The starting design is a nanobody that sits against an HTH domain protein, touching two of its loops and the nearby helices.

Target: MSSDDQSDDDSDPLEDLYVDASNIDQQRIRDVLTDLIAIDRETGNPRFYQEFDELDTKRKFTAVLLYRRALAALDDLEDDGALGKGSGYFADLLDVDNSTIRHNVGDLDFVTNDDEQGGYHIPAHSIKRAVDYLQEDSS

Starting nanobody: QVQLQESGGGLVQAGGSLRLSCAASGSVSSKNPMGWYRQAPGKQREFVAISYSWFTEYAGSVKGRFTISRDNAKNTVYLQMNSLEPEDTAVYYCNVRKKGKNYWGQGTQVTVSA

Both the complexes and the binding outcomes drawn from them are computed predictions, not measurements. Numbering runs sequentially along each chain and follows no antibody scheme.

The nanobody's Pro33, Tyr52 and Trp54 gather around target Leu74, while Trp54 and Phe55 lie against target Arg30. Binder Phe47 and Glu57 meet target Arg41. CDR3 reaches target Glu42, Asp75 and Asp76. Each candidate is made from the best design so far and compared with it.

Q: What does N32W + E57D do?

A: Predicted affinity falls sharply. Binder Asn32 in CDR1 hydrogen-bonds to target Asp75, and Glu57 in CDR2 forms a salt bridge with target Arg41. The mutant cannot be placed reliably. Tryptophan's bulk or aspartate's shorter reach could be responsible.

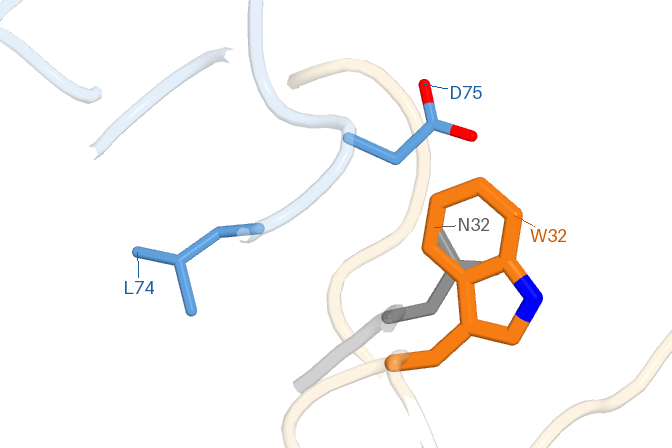
N32W beside target Leu74 and Asp75, with the old side chain gray, the new one orange and target residues blue. Each close-up shows one of several predicted models, with close polar atoms joined by dashes; the discussion ignores those that don't recur across predictions.

Q: How does G100Y in CDR3 fare?

A: It is expected to reduce affinity greatly. The glycine backbone hydrogen-bonds to target Asp76, and with tyrosine no dependable arrangement emerges. This version of the loop may accommodate a large ring poorly.

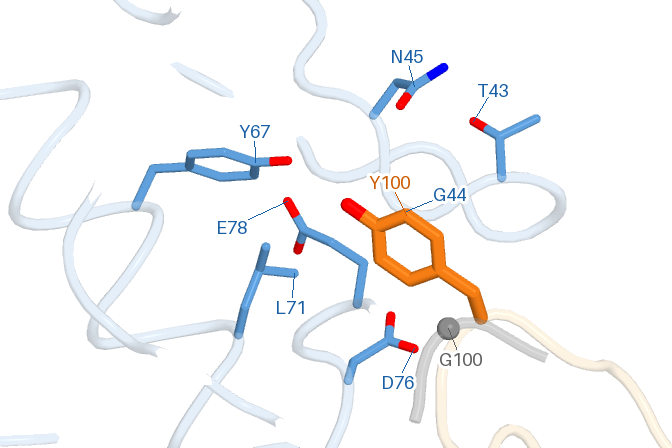
G100Y near target Asn45, Leu71, Asp76 and Glu78.

Q: What about K99N, one position earlier?

A: Predicted affinity is about the same, and Lys99 stays. Asparagine keeps the backbone hydrogen bond with target Asp75 but gives up lysine's salt bridge and packing there, suggesting that the backbone contact matters more than the charge.

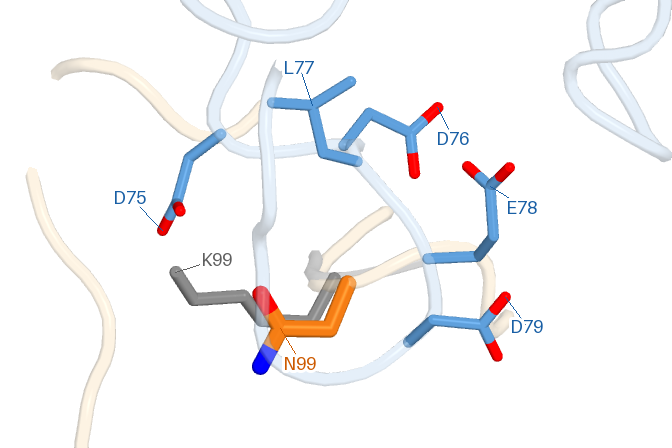
K99N beside the target stretch from Asp75 to Asp79.

Q: What follows from the charge reversal E57K?

A: It is predicted to impair binding. Glutamate pairs with target Arg41, whereas the lysine variant's position is uncertain. Repulsion between positive charges is a plausible cause.

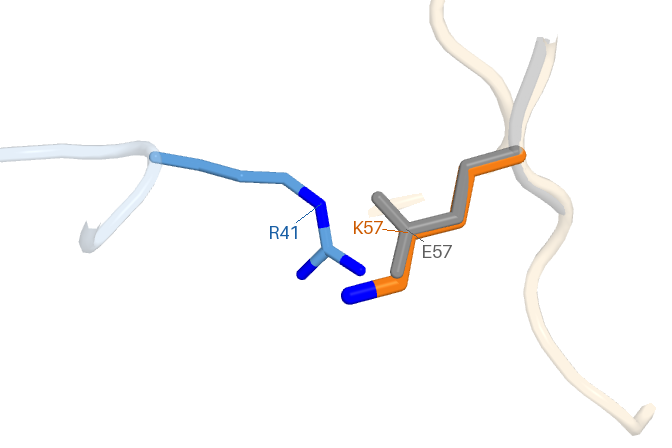
E57K laid onto the earlier design's pose, near target Arg41.

Q: How does F55E in CDR2 compare?

A: Predicted affinity drops steeply. Phenylalanine rests against Arg30 on a target helix, and the mutant has no clear placement. Although glutamate could in principle pair with arginine, this spot seems to prefer nonpolar contact.

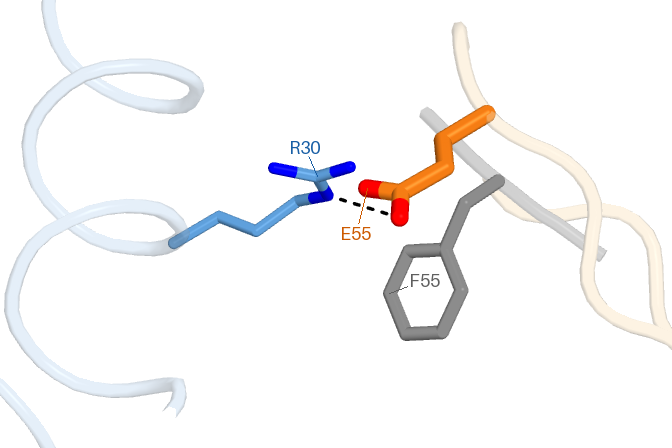
F55E next to target Arg30.

Q: What happens with N102L in CDR3?

A: It is expected to enhance affinity and is carried forward. Asparagine's hydrogen bond to the backbone of target Glu42 gives way to leucine packing against that residue. Covering the carbon portion of glutamate may be worth more than a hydrogen bond that competes with water.

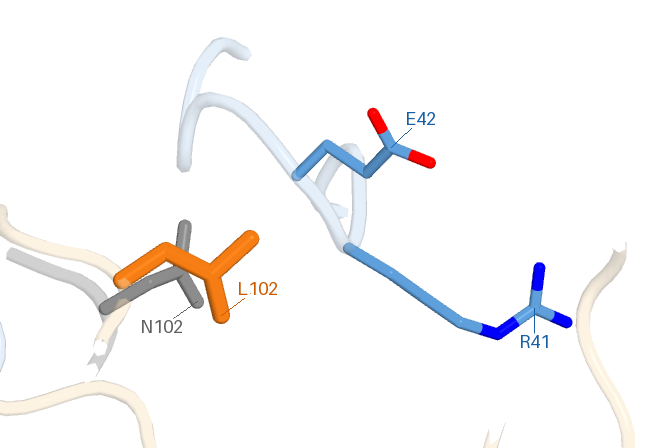
N102L beside target Arg41 and Glu42.

Q: With Leu102 in place, what does R97F + K98E bring?

A: A large fall in predicted affinity. Binder Arg97 bonds to the backbone of target Glu42 and pairs with Asp76, while binder Lys98 now pairs with target Asp75. The mutant's contacts are unresolved, but removing positive charges and adding a negative one probably suits this acidic patch badly.

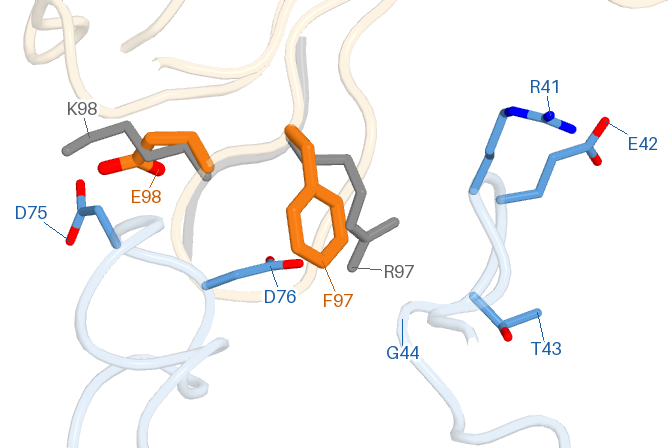
R97F + K98E laid onto the earlier design's pose, near target Glu42, Asp75 and Asp76.

Q: What is the effect of F55L + L102I?

A: The pair is predicted to impair binding severely. Phe55 touches target Arg30 and Leu102 touches target Glu42, but their replacements cannot be located with certainty. Both remain hydrophobic, so shape may be the issue.

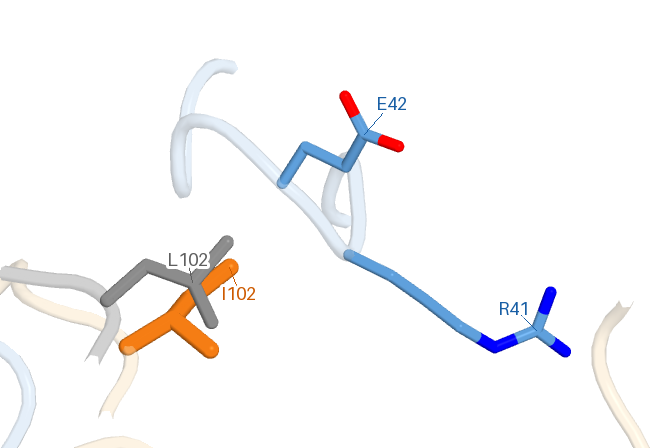
L102I near target Arg41 and Glu42.

Q: How does K98R turn out?

A: Predicted affinity holds roughly level, and Lys98 is kept. Arginine preserves the salt bridge to target Asp75, and binder Asn32 gains a hydrogen bond to that residue's backbone. Either positive side chain appears to serve.

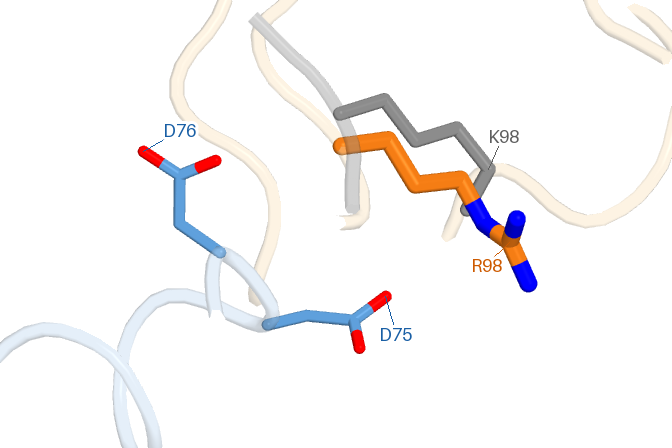
K98R beside target Asp75 and Asp76.

Q: And K98N + G100D?

A: This candidate is expected to reduce affinity greatly. Lys98 pairs with target Asp75 and the Gly100 backbone bonds to target Asp76, while the mutant yields no trustworthy complex. Losing a positive charge, adding an acid among acids and restricting the backbone could each contribute.

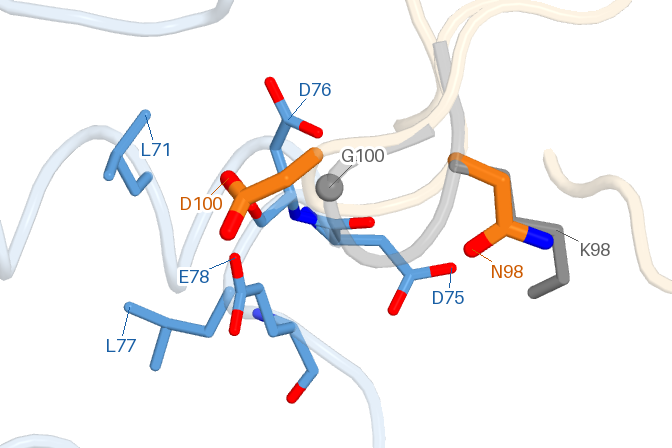
K98N + G100D laid onto the earlier design's pose, near target Asp75, Asp76 and Glu78.

Q: What does F55L do alone?

A: Predicted binding is essentially unchanged, so it is not adopted. Leucine lies against target Arg30 as phenylalanine does. The earlier loss with F55L + L102I therefore probably comes from isoleucine at 102, or from the combination.

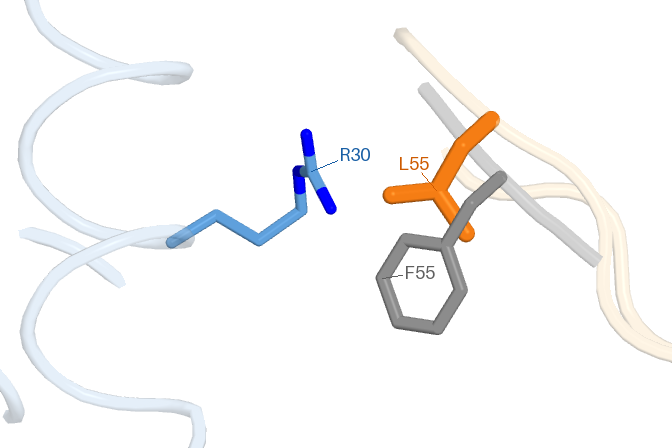
F55L next to target Arg30.

Q: What about F55V?

A: Predicted affinity rises, and Val55 joins Leu102 in the best design so far. Valine also touches target Arg30, so an aromatic ring seems unnecessary. The contacts do not explain why valine does better than leucine or phenylalanine.

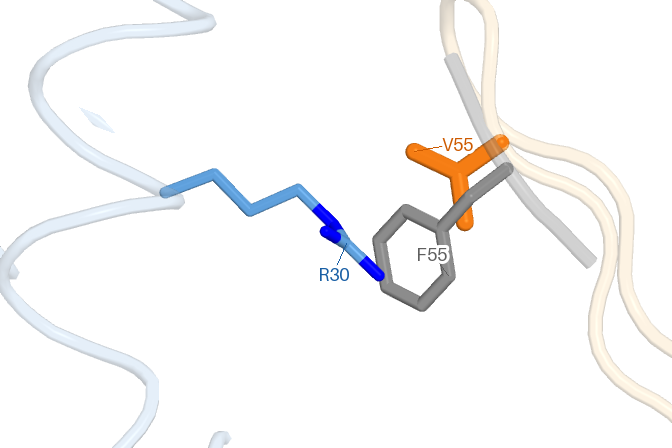
F55V next to target Arg30.

Q: How does G100Y fare on this background?

A: It is again predicted to impair binding severely. Tyrosine reaches target Glu78, but glycine's backbone hydrogen bonding to target Asp76 is lost, as is the contact of binder Tyr37 with target Glu42. The ring seems to gain its contact by unseating others.

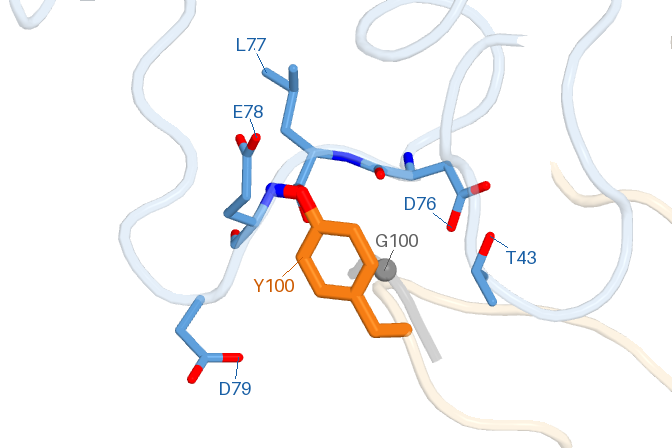
G100Y near target Thr43, Asp76 and Glu78.

Q: What comes of W54H in CDR2?

A: Predicted affinity falls a long way. Tryptophan spreads across target Gln26, Gln27 and Arg30, and with histidine the nanobody finds no well-defined position. The smaller, more polar ring probably covers this helix less well.

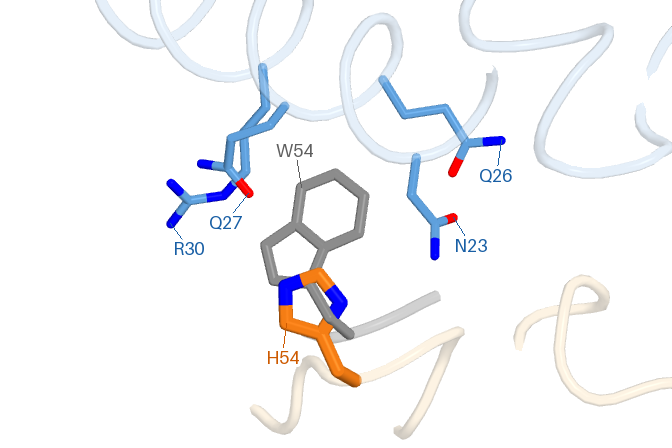
W54H beside target Gln26, Gln27 and Arg30.

Q: How does K31Y + V55R compare?

A: It is expected to reduce affinity sharply. Binder Lys31 only grazes target Ala73, Leu74 and Asp75, while Val55 meets target Arg30. The new contacts are uncertain. Arginine facing arginine is a reasonable suspect, but the tyrosine's effect cannot be separated out.

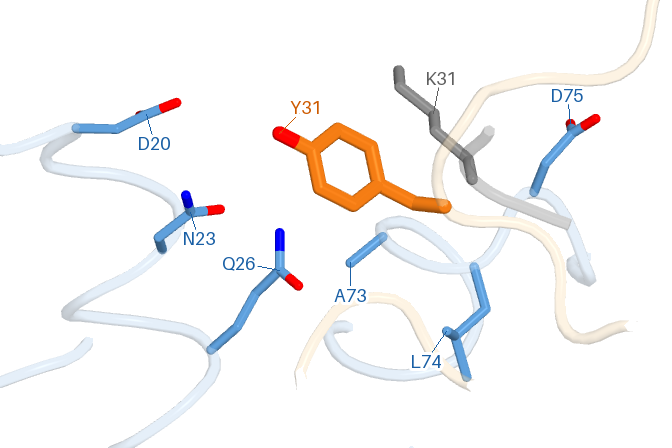
K31Y laid onto the earlier design's pose, near target Ala73, Leu74 and Asp75.

Q: What does the exchange R97K + K101R do?

A: Predicted affinity drops heavily despite the unchanged charge. Binder Arg97 now hydrogen-bonds to the backbones of target Arg41, Glu42 and Thr43 and pairs with Asp76, which binder Lys101 merely brushes. The mutant cannot be positioned dependably. Lysine may be unable to reproduce arginine's branched bonding network, though K101R could also contribute.

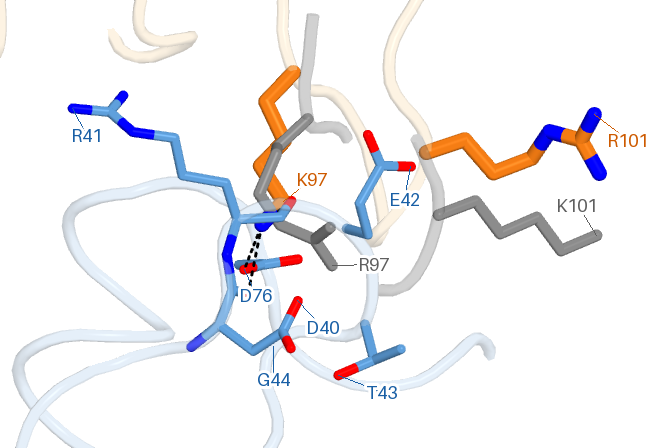
R97K + K101R near target Arg41, Glu42, Thr43 and Asp76.

Q: What happens with K99N + G100Y?

A: The pair is predicted to improve binding, and both mutations are kept. Asn99 loses lysine's salt bridge but retains the backbone bond to target Asp75. Tyr100 preserves glycine's backbone bonding to target Asp76, nestles against Gly44, Leu71 and Glu78, and hydrogen-bonds to Asn45. On earlier designs K99N alone is neutral and G100Y alone is very costly, so asparagine may let the loop seat the ring without losing its backbone contacts.

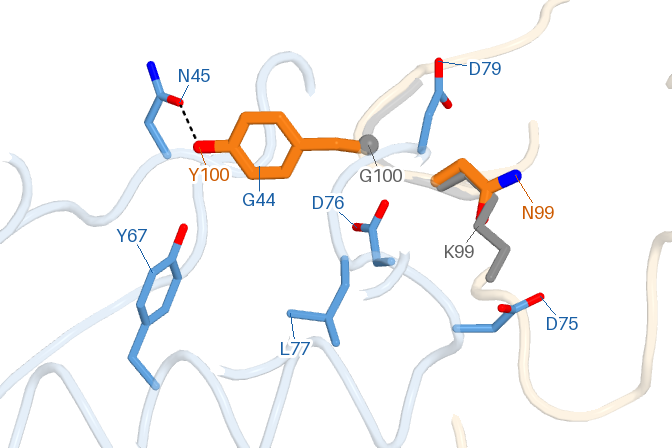
K99N + G100Y among target Gly44, Asn45, Asp75 and Asp76.

Q: What is the effect of R97P?

A: It is expected to reduce affinity greatly. Arginine links the target's Arg41–Thr43 backbone to Asp76, and the proline variant gives no reliable complex. Proline offers neither the charge nor the hydrogen-bond donors, and it may also distort CDR3.

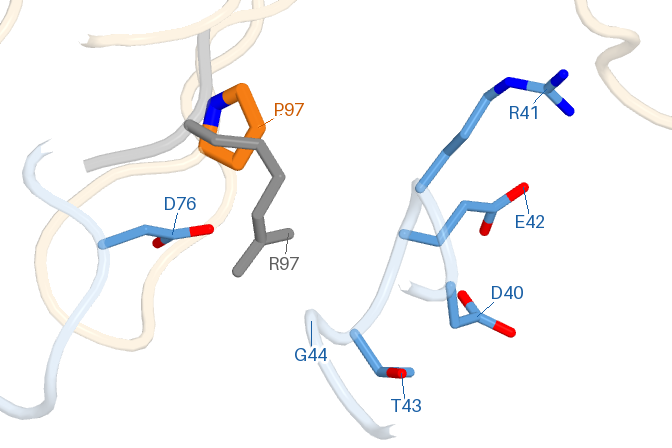
R97P laid onto the earlier design's pose, near target Arg41, Glu42, Thr43 and Asp76.

The best design overall carries F55V + K99N + G100Y + N102L. Its predicted affinity is far above that of the start, and its interface is modelled with confidence.

Final nanobody: QVQLQESGGGLVQAGGSLRLSCAASGSVSSKNPMGWYRQAPGKQREFVAISYSWVTEYAGSVKGRFTISRDNAKNTVYLQMNSLEPEDTAVYYCNVRKNYKLYWGQGTQVTVSA

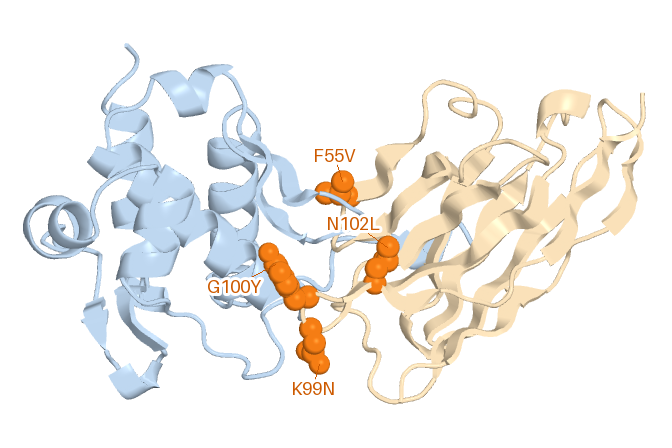
The whole final complex, with the target pale blue, the binder pale orange and side chains that differ from the start as orange spheres.

The predictions favor a binder that meets the target's acidic loop with positive side chains and backbone hydrogen bonds. Binder Arg97 appears central, joining target Asp76 to the Arg41–Thr43 loop. Position 98 takes lysine or arginine opposite target Asp75, and in the final design Lys101 pairs with target Asp79. Tyrosine at 100 is favored when accompanied by Asn99, with the backbone bonds to target Asp75 and Asp76 intact.

Elsewhere they favor a broad tryptophan at binder position 54 and a nonpolar residue at 55, valine being the best tried, against the helix bearing target Arg30. Leucine at 102 suits target Glu42, and glutamate at 57 suits target Arg41. They argue against replacing Arg97, shrinking Trp54 to histidine, putting a charge at 55 or a positive charge at 57, adding acids to CDR3, and introducing Tyr100 while Lys99 remains.